# Nanobody substitutions against FliW

Target, the flagellar assembly protein FliW from Microbacterium: MTLPTASAPREERTESVSVRFVVPMPGLAPYTEFTLVSIGGAEGLYALRAVDADVRLFLVDAAVAAPGCRPSLPDVVRQDLGAADGEPLQTFVVANPAEDGVHVNLRAPVVMHARTGLATQVILDDQALPLRMRLEGTGGR

Starting nanobody: QVQLQESGGGLVQAGGSLRLSCAASGNISMIYFWGWYRQAPGKEREFVAAILWDSFTRYADSVKGRFTISRDNAKNTVYLQMNSLKPEDTAVYYCASEPFEYWGQGTQVTVSS

A model of the two together, with the target as the first chain:
């Protein structure tokens, strides 16, 4: 959808993908239909907006948020998403603002089938993964 | 709905500084995302800086170390502090919020050599 402002640059590009959750994310019932909008130039940062509702999250690509952290996903994730072995999945973490910066929970990634946009939020059992990790690039306070 | 208005542009000599402001008005809930973009004549719009909430920032490589994005939640305003300005920074600067849903009208920055 084109942004409705007379002052917007004519060559503005928004890259967006339809996303459908197999079940609502915890705390976001009944919403399952979203648009994932890439924030151009802000590498790895996305907005996830509910269709026809004022519900919005910010997501960070998991590889950008925690480079070198590649937790194994439970087999049920591929089953829930209908993703064959080898089909690409994209993994995000939710960006949560707090007084001391923006934090992510690496134990609760959002996983999306890259081709279809079908998604689920999964809770991982790996206790080495932080529940609250501050994102790099904050003002350092 | 939400209106964004930039200010603070102008003419400045290379090496100088300017501070841009973008104020939001209208039917405002909490704004979590702000971005600054710029467009020089004959060029495509390019990303400059973004802030999520008040602490997670991203910058284009061409401005890292010279520009700082910040915000004042009480005023629903985002700022771009531009130091060590170069003629290559000459452009119309636009603010955006709610990734591309709201845009300002732009403010001209001209850096003379």
């Amino acid at each position: 959808m084109t942004l409705p402002t007379a002052s917007a640059p004519r060559e503005e590009r928004t890259e967006s993908v339809s996303v459908r959750f197999v079940v609502p994310m915890p705390g976001l019932a009944p919403y399952t239909e979203f648009t994932l909008v890439s924030i151009g130039g802000a590498e790895g940062l996305y907005a996830l907006r509910a269709v026809d509702a004022d519900v919005r999250l910010f997501l960070v690509d998991a590889a950008v948020a925690a480079p070198g952290c590649r937790p194994s996903l439970p087999d049920v994730v591929r089953q829930d998403l209908g993703a064959a072995d080898g089909e690409p999945l994209q993994t995000f973490v939710v960006a949560n603002p707090a007084e001391d910066g923006v934090h992510v929970n690496l134990r609760a990634p959002v996983v999306m089938h890259a081709r279809t946009g079908l998604a689920t939020q999964v809770i991982l059992d790996d206790q080495a993964l932080p529940l609250r990790m501050r994102l790099e690039g904050t003002g350092g306070r | 709905q939400v209106q964004l208005q930039e200010s603070g542009g102008g003419l400045v000599q290379a090496g100088g500084s300017l501070r841009l402001s973008c104020a939001a008005s209208g039917n405002i809930s909490m704004i979590y995302f702000w971005g600054w973009y710029r467009q020089a004549p004959g060029k495509e719009r390019e990303f400059v800086a973004a802030i999520l909430w008040d602490s997670f920032t991203r910058y284009a490589d061409s401005v890292k170390g010279r520009f700082t994005i910040s915000r004042d939640n009480a005023k629903n305003t985002v700022y771009l502090q531009m130091n060590s300005l170069k003629p290559e920074d000459t452009a119309v600067y636009y603010c955006a919020s709610e990734p591309f849903e709201y845009w300002g009208q732009g403010t001209q920055v001209t850096v003379s050599s």

The site spans target strands bearing Leu45, Arg49, Arg56, Phe58 and Val102, plus nearby loops. Numbering is sequential along each chain, not an antibody scheme. All structures and binding effects here are computed, not measured. Each mutant is compared with the baseline, the best design so far.

## CDR1 and the end of CDR2

Binder Tyr32 rests against target Phe58 and Pro97. Can I order Tyr32 to Asp without worrying about losing binding?

Result: Yes, predicted binding improves greatly, and this becomes the baseline. The pose shifts, and Asp32 forms a salt bridge with target Arg56 while still touching Phe58. Pairing opposite charges probably drives the gain.

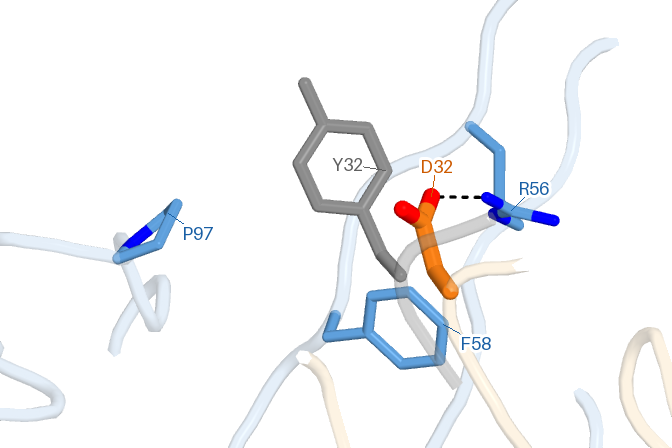
Tyr32 to Asp beside target Arg56, Phe58 and Pro97, with the old side chain gray, the new one orange and the target blue. Each close-up shows one of several predicted models, with close polar atoms joined by dashes; the discussion ignores those that don't recur across predictions.

Binder Arg58 touches target Ala42, while binder Met30 and Tyr59 have no lasting contacts. True or false: combining Met30 to Gly, Arg58 to Tyr and Tyr59 to Leu changes binding very little.

Result: True, as modelled, so the baseline stays. Tyr58 additionally reaches target Leu45 in a shifted pose, without a net benefit.

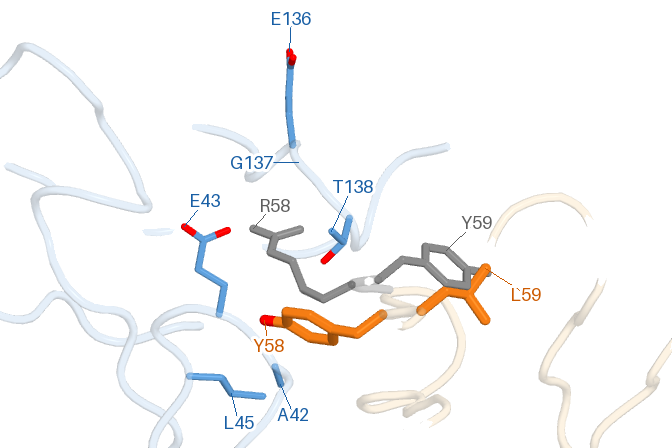
Arg58 to Tyr and Tyr59 to Leu near target Ala42, Leu45 and Thr138.

Does changing only Arg58 to His, at that Ala42 contact, make the nanobody bind more tightly?

Result: No; predicted binding is weaker. His58 hydrogen-bonds to target Thr138 but leaves Ala42, and binder Phe47 loses target Gly41 and Ala42. The lost packing may outweigh the new bond.

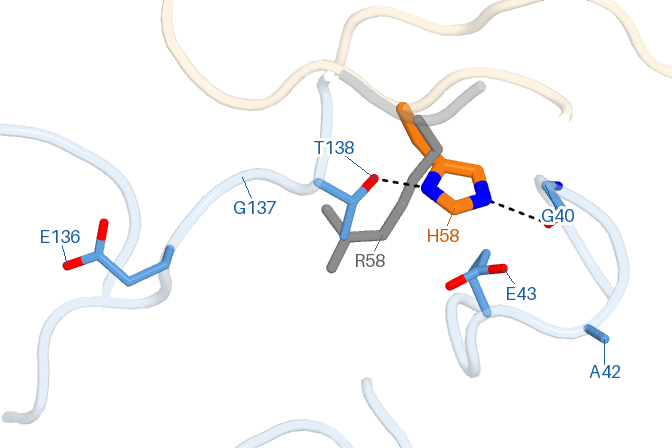
Arg58 to His near target Ala42, Glu43 and Thr138.

Binder Tyr59 has no regular partner. Can I order Tyr59 to Leu alone without losing binding?

Result: Yes, binding should hold steady, and the baseline stands. Leu59 meets target Gly140, apparently too peripheral a contact to matter.

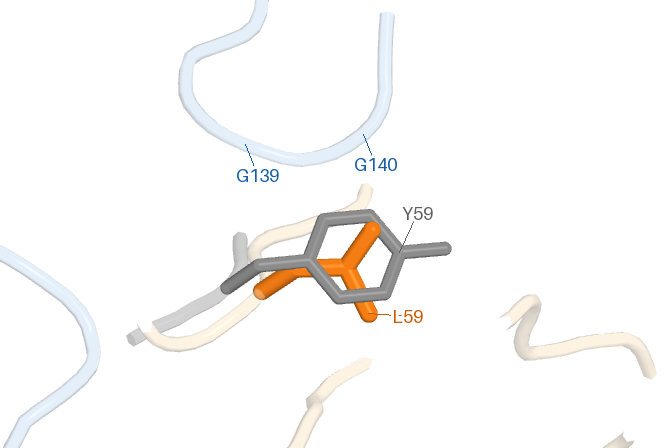
Tyr59 to Leu near target Gly139 and Gly140.

Binder Met30 also lacks a partner. True or false: Met30 to Gly alone changes binding very little.

Result: True in the prediction, leaving the baseline as it is. Gly30 makes no lasting contact either, so the side chain seems dispensable.

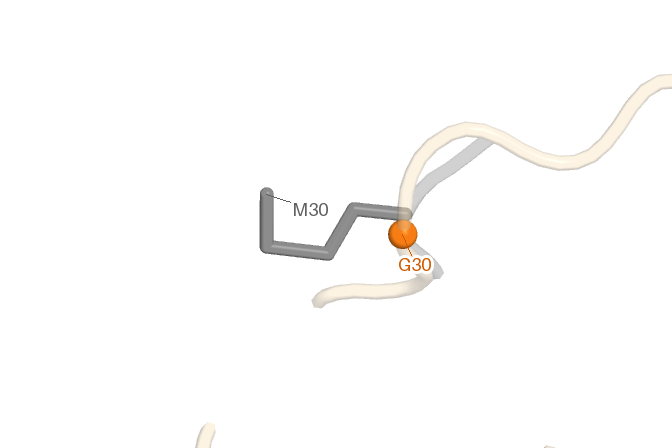
Met30 to Gly, with no target residue close enough to draw.

## The hydrophobic contacts of CDR2 and CDR3

Binder Phe56 lies against target Leu45, Val102, Leu135 and Thr138. Does the Phe56 to Leu mutant bind more tightly?

Result: No, computed binding is essentially unchanged, as is the baseline. Leu56 keeps Val102 and Leu135, suggesting that a smaller hydrophobic group suffices.

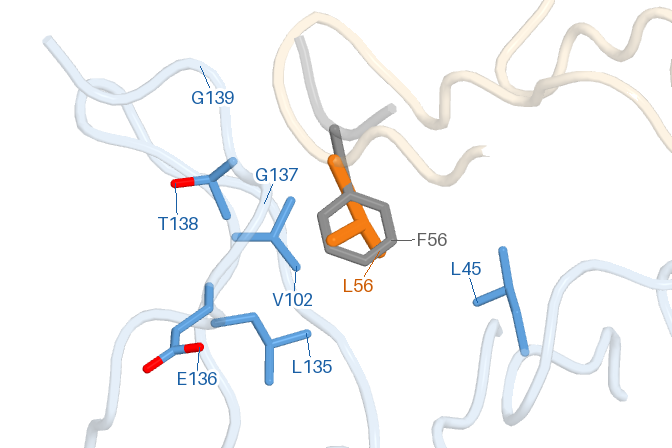
Phe56 to Leu near target Leu45, Val102 and Leu135.

Binder Phe100 covers target Val37 and Ile39. Can I order Phe100 to Gly without losing binding?

Result: Yes, binding should hold steady, with no change of baseline. Gly100 gives up those contacts, so the ring apparently contributes little.

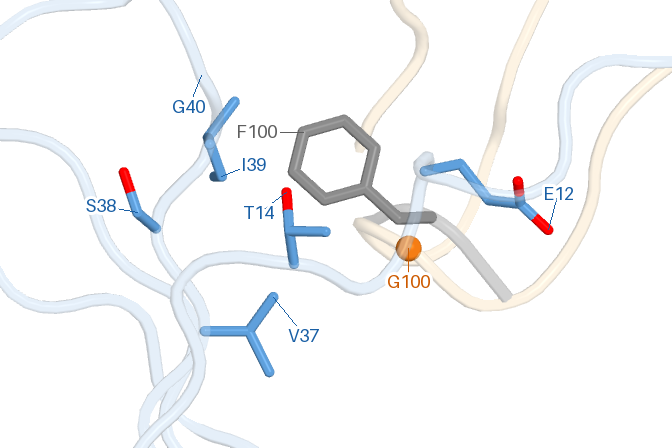
Phe100 to Gly near target Val37 and Ile39.

Binder Trp53 sits among target Phe58, Ala95, Asn96, Pro97 and Val102, and binder Arg58 touches Ala42. True or false: Trp53 to Phe with Arg58 to Tyr changes binding very little.

Result: False; predicted binding improves, and both substitutions join the baseline. Phe53 keeps that patch except Asn96, while Tyr58 adds target Leu45 and Gly139. In the shifted pose, binder Phe33 and Leu52 also meet Leu45. Better hydrophobic packing is plausible, though neither substitution is isolated.

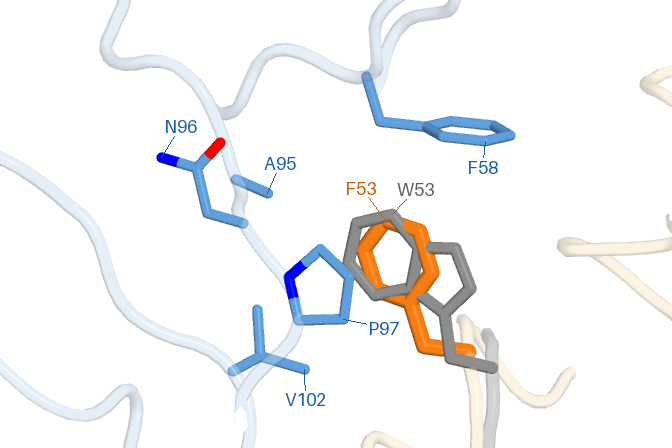
Trp53 to Phe among target Phe58, Ala95, Pro97 and Val102.

Binder Leu52 touches target Leu45 and Phe58, Phe53 occupies the Pro97 patch, and Tyr58 covers Ala42, Leu45 and Gly139. Does combining Leu52 to His, Phe53 to Tyr and Tyr58 to Ala tighten binding?

Result: No; predicted binding is far weaker, and no reliable pose emerges. Adding polarity to a hydrophobic surface while removing a ring could explain it, but the causes cannot be separated.

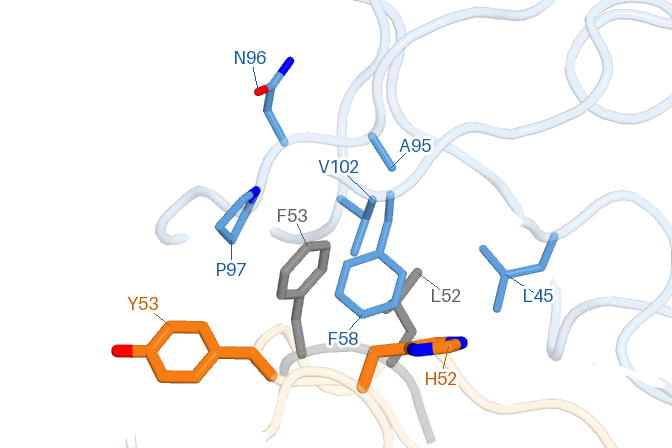
Leu52 to His and Phe53 to Tyr, laid onto the earlier pose near target Leu45, Phe58 and Pro97.

Binder Ser55 grazes target Gly101 and Val102. Can I order Ser55 to Leu without losing binding?

Result: No, binding is expected to drop. Leu55 only brushes target Asp100 and Gly101, perhaps leaving a greasy side chain exposed.

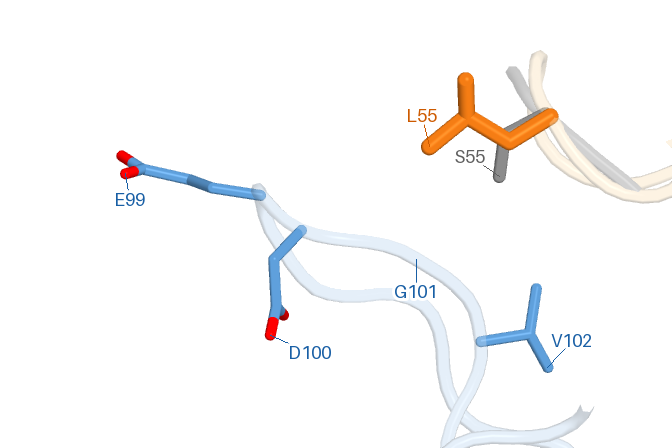
Ser55 to Leu near target Asp100, Gly101 and Val102.

Binder Met30 has no partner, Phe56 touches target Val102, Leu135 and Gly139, and Phe100 meets target Thr14 and Ile39. True or false: combining Met30 to Gly, Phe56 to Leu and Phe100 to Tyr changes binding very little.

Result: False; modelled binding improves, making this the baseline. Tyr100 hydrogen-bonds to the target's Gly40 backbone. The pose shifts, and binder Tyr59 and Lys64 bond to target Thr138. The other substitutions were neutral alone on an earlier baseline, so Tyr100 is a likely but unproven contributor.

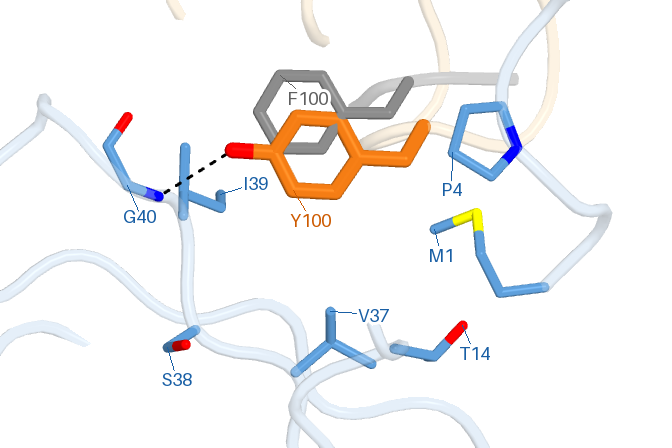
Phe100 to Tyr near target Thr14, Ile39 and Gly40.

Binder Pro99 nestles against target Ile39 and Phe58, its backbone bonded to Arg49. Does the Pro99 to Trp mutant bind more tightly?

Result: No; predicted binding is weaker. Trp99 leans on Arg49 and loses proline's other contacts, and binder Glu98 loses its backbone bond to Arg49. The large ring probably cannot fit the same space.

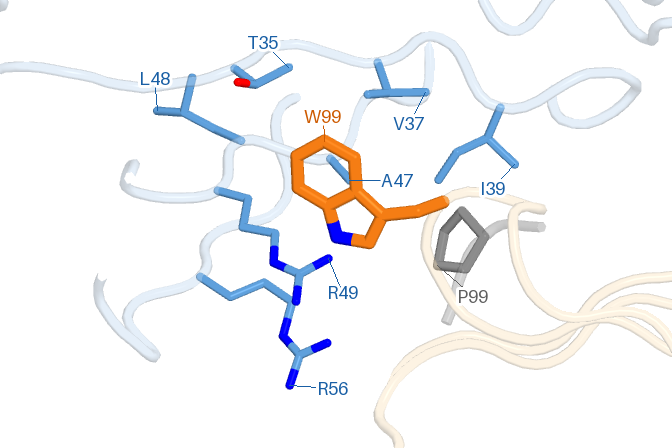
Pro99 to Trp near target Ile39, Ala47 and Arg49.

## Around target Thr138, Leu45 and Phe58

Binder Leu56 touches target Val102 and Leu135 through Gly137. Binder Tyr58 covers Ala42, Leu45, Gly137 and Thr138, while Tyr59 touches Gly139 and bonds to Thr138 through its backbone. Can I order Leu56 to Tyr, Tyr58 to Ser and Tyr59 to Thr together without losing binding?

Result: No, predicted binding drops. Tyr56 keeps the same neighbours, but Ser58 loses Leu45 despite bonding to Thr138, and Thr59 loses the backbone bond. Either loss could matter.

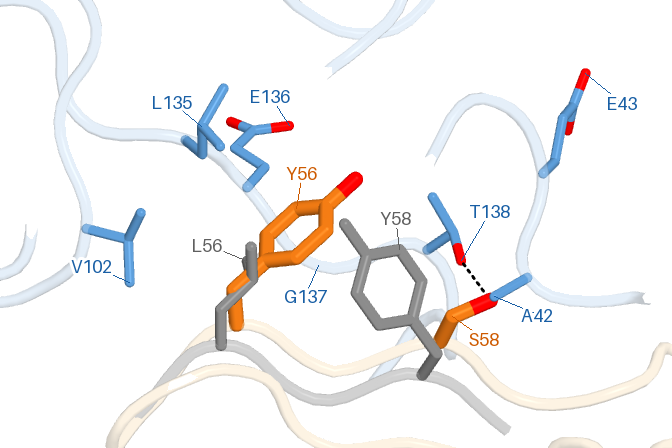
Leu56 to Tyr and Tyr58 to Ser near target Ala42, Leu135 and Thr138.

Binder Ile28 has no partner, Phe33 touches target Ile39 and Phe58, and Tyr59 holds Thr138 and Gly139. True or false: combining Ile28 to Thr, Phe33 to Tyr and Tyr59 to Leu changes binding very little.

Result: False; computed binding improves, and this mutant becomes the baseline. Tyr33 adds target Leu45, Leu59 preserves tyrosine's contacts, and binder Thr57 gains a backbone bond with target Gly139. These additions may help, but no single substitution can be credited.

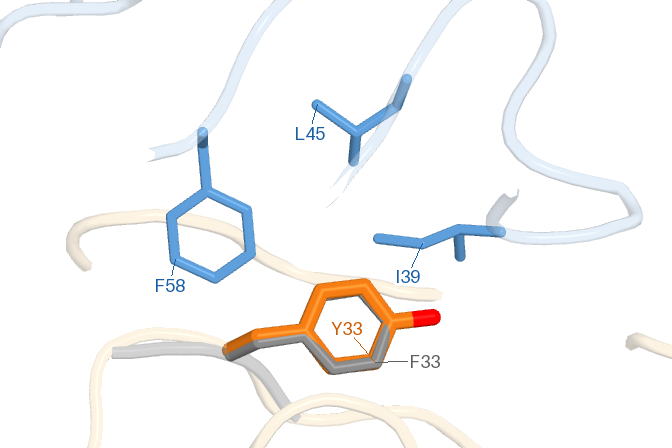
Phe33 to Tyr near target Ile39, Leu45 and Phe58.

Binder Gly30 skims target Arg56, and Leu52 contacts target Leu45 and Phe58. Does Gly30 to Pro with Leu52 to Thr tighten binding?

Result: No; predicted binding is far weaker, with no dependable pose. Proline may distort CDR1, or threonine may cover the hydrophobic surface poorly.

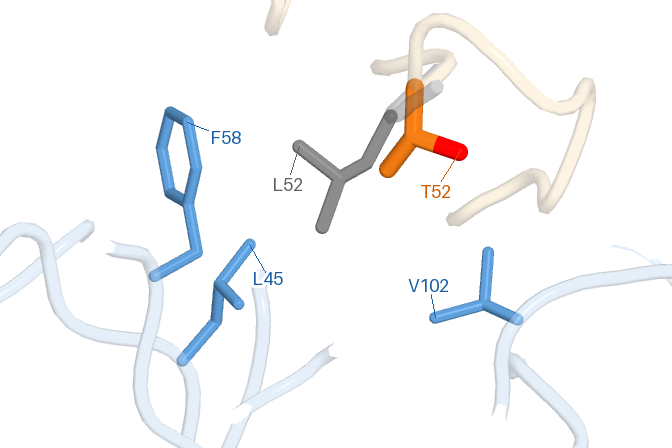
Leu52 to Thr, laid onto the earlier pose near target Leu45 and Phe58.

Binder Phe53 contacts target Phe58, Ala95, Pro97 and Val102. Can I order Phe53 to Leu without losing binding?

Result: No, predicted binding falls sharply. Leu53 touches the same residues, so its contacts alone do not explain this. Elsewhere, binder Tyr33 loses target Leu45 and Phe47 loses Ala42. A flat ring may seat the whole nanobody better.

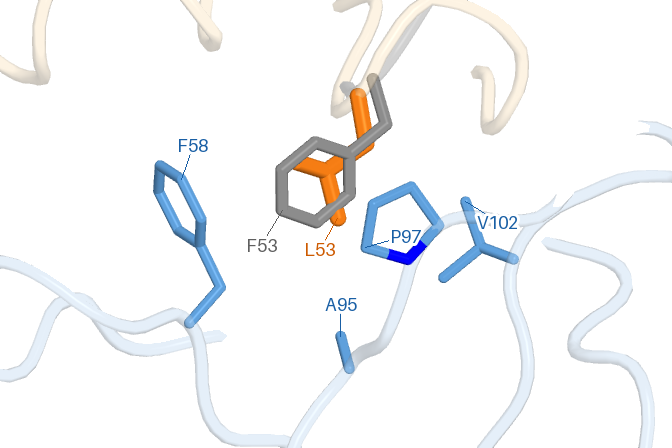
Phe53 to Leu among target Phe58, Ala95, Pro97 and Val102.

Binder Asp32 pairs with target Arg56, Tyr58 covers Ala42, Leu45 and Gly137, and Tyr100 touches Thr14 and Val37 and bonds to Gly40. True or false: combining Asp32 to Ser, Tyr58 to His and Tyr100 to Phe changes binding very little.

Result: False; predicted binding deteriorates greatly. The salt bridge and Gly40 bond disappear, and His58 touches only target Glu43. These losses probably add up.

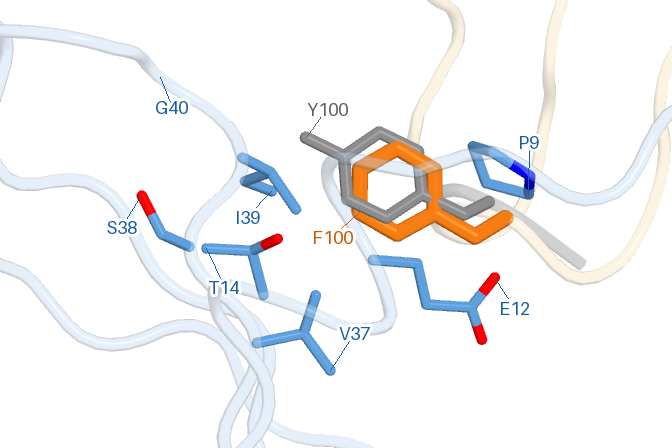
Tyr100 to Phe near target Thr14, Val37 and Gly40.

## What FliW wants from a binder

The best design is the mutant that added Thr28, Tyr33 and Leu59, retaining Gly30, Asp32, Phe53, Leu56, Tyr58 and Tyr100. It is predicted to bind far better than the starting nanobody.

Final sequence: QVQLQESGGGLVQAGGSLRLSCAASGNTSGIDYWGWYRQAPGKEREFVAAILFDSLTYLADSVKGRFTISRDNAKNTVYLQMNSLKPEDTAVYYCASEPYEYWGQGTQVTVSS

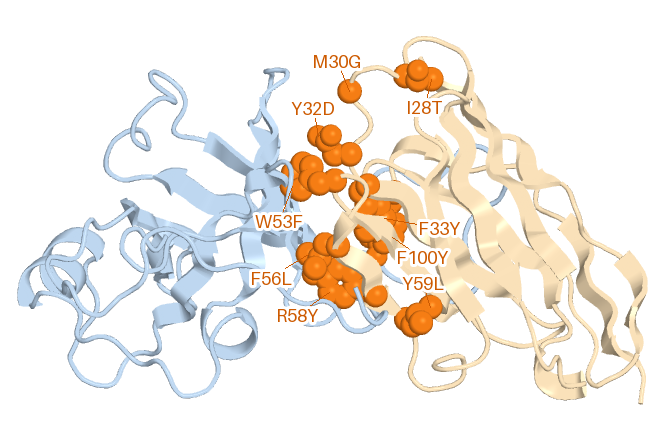
The final complex, with the target pale blue, the binder pale orange and side chains that differ from the start as orange spheres.

The predictions favor Asp at binder position 32, facing target Arg56, alongside the untested salt bridges from binder Glu98 to Arg56 and Glu101 to Arg49. They favor Phe53 against target Phe58 and Pro97, and compact Pro99 against Ile39. The best design also covers target Leu45 with binder Tyr33, Leu52 and Tyr58 and bonds Tyr100 to the target's Gly40 backbone, though support for these comes from combined substitutions.

Binder position 56 accepts Phe or Leu, position 59 Tyr or Leu, and position 30 Met or Gly. The predictions argue against Leu at 53 or 55, His at 58 and Trp at 99. Polar replacements for Leu52 and small ones for Tyr58 also look risky, although they were tested only in combinations.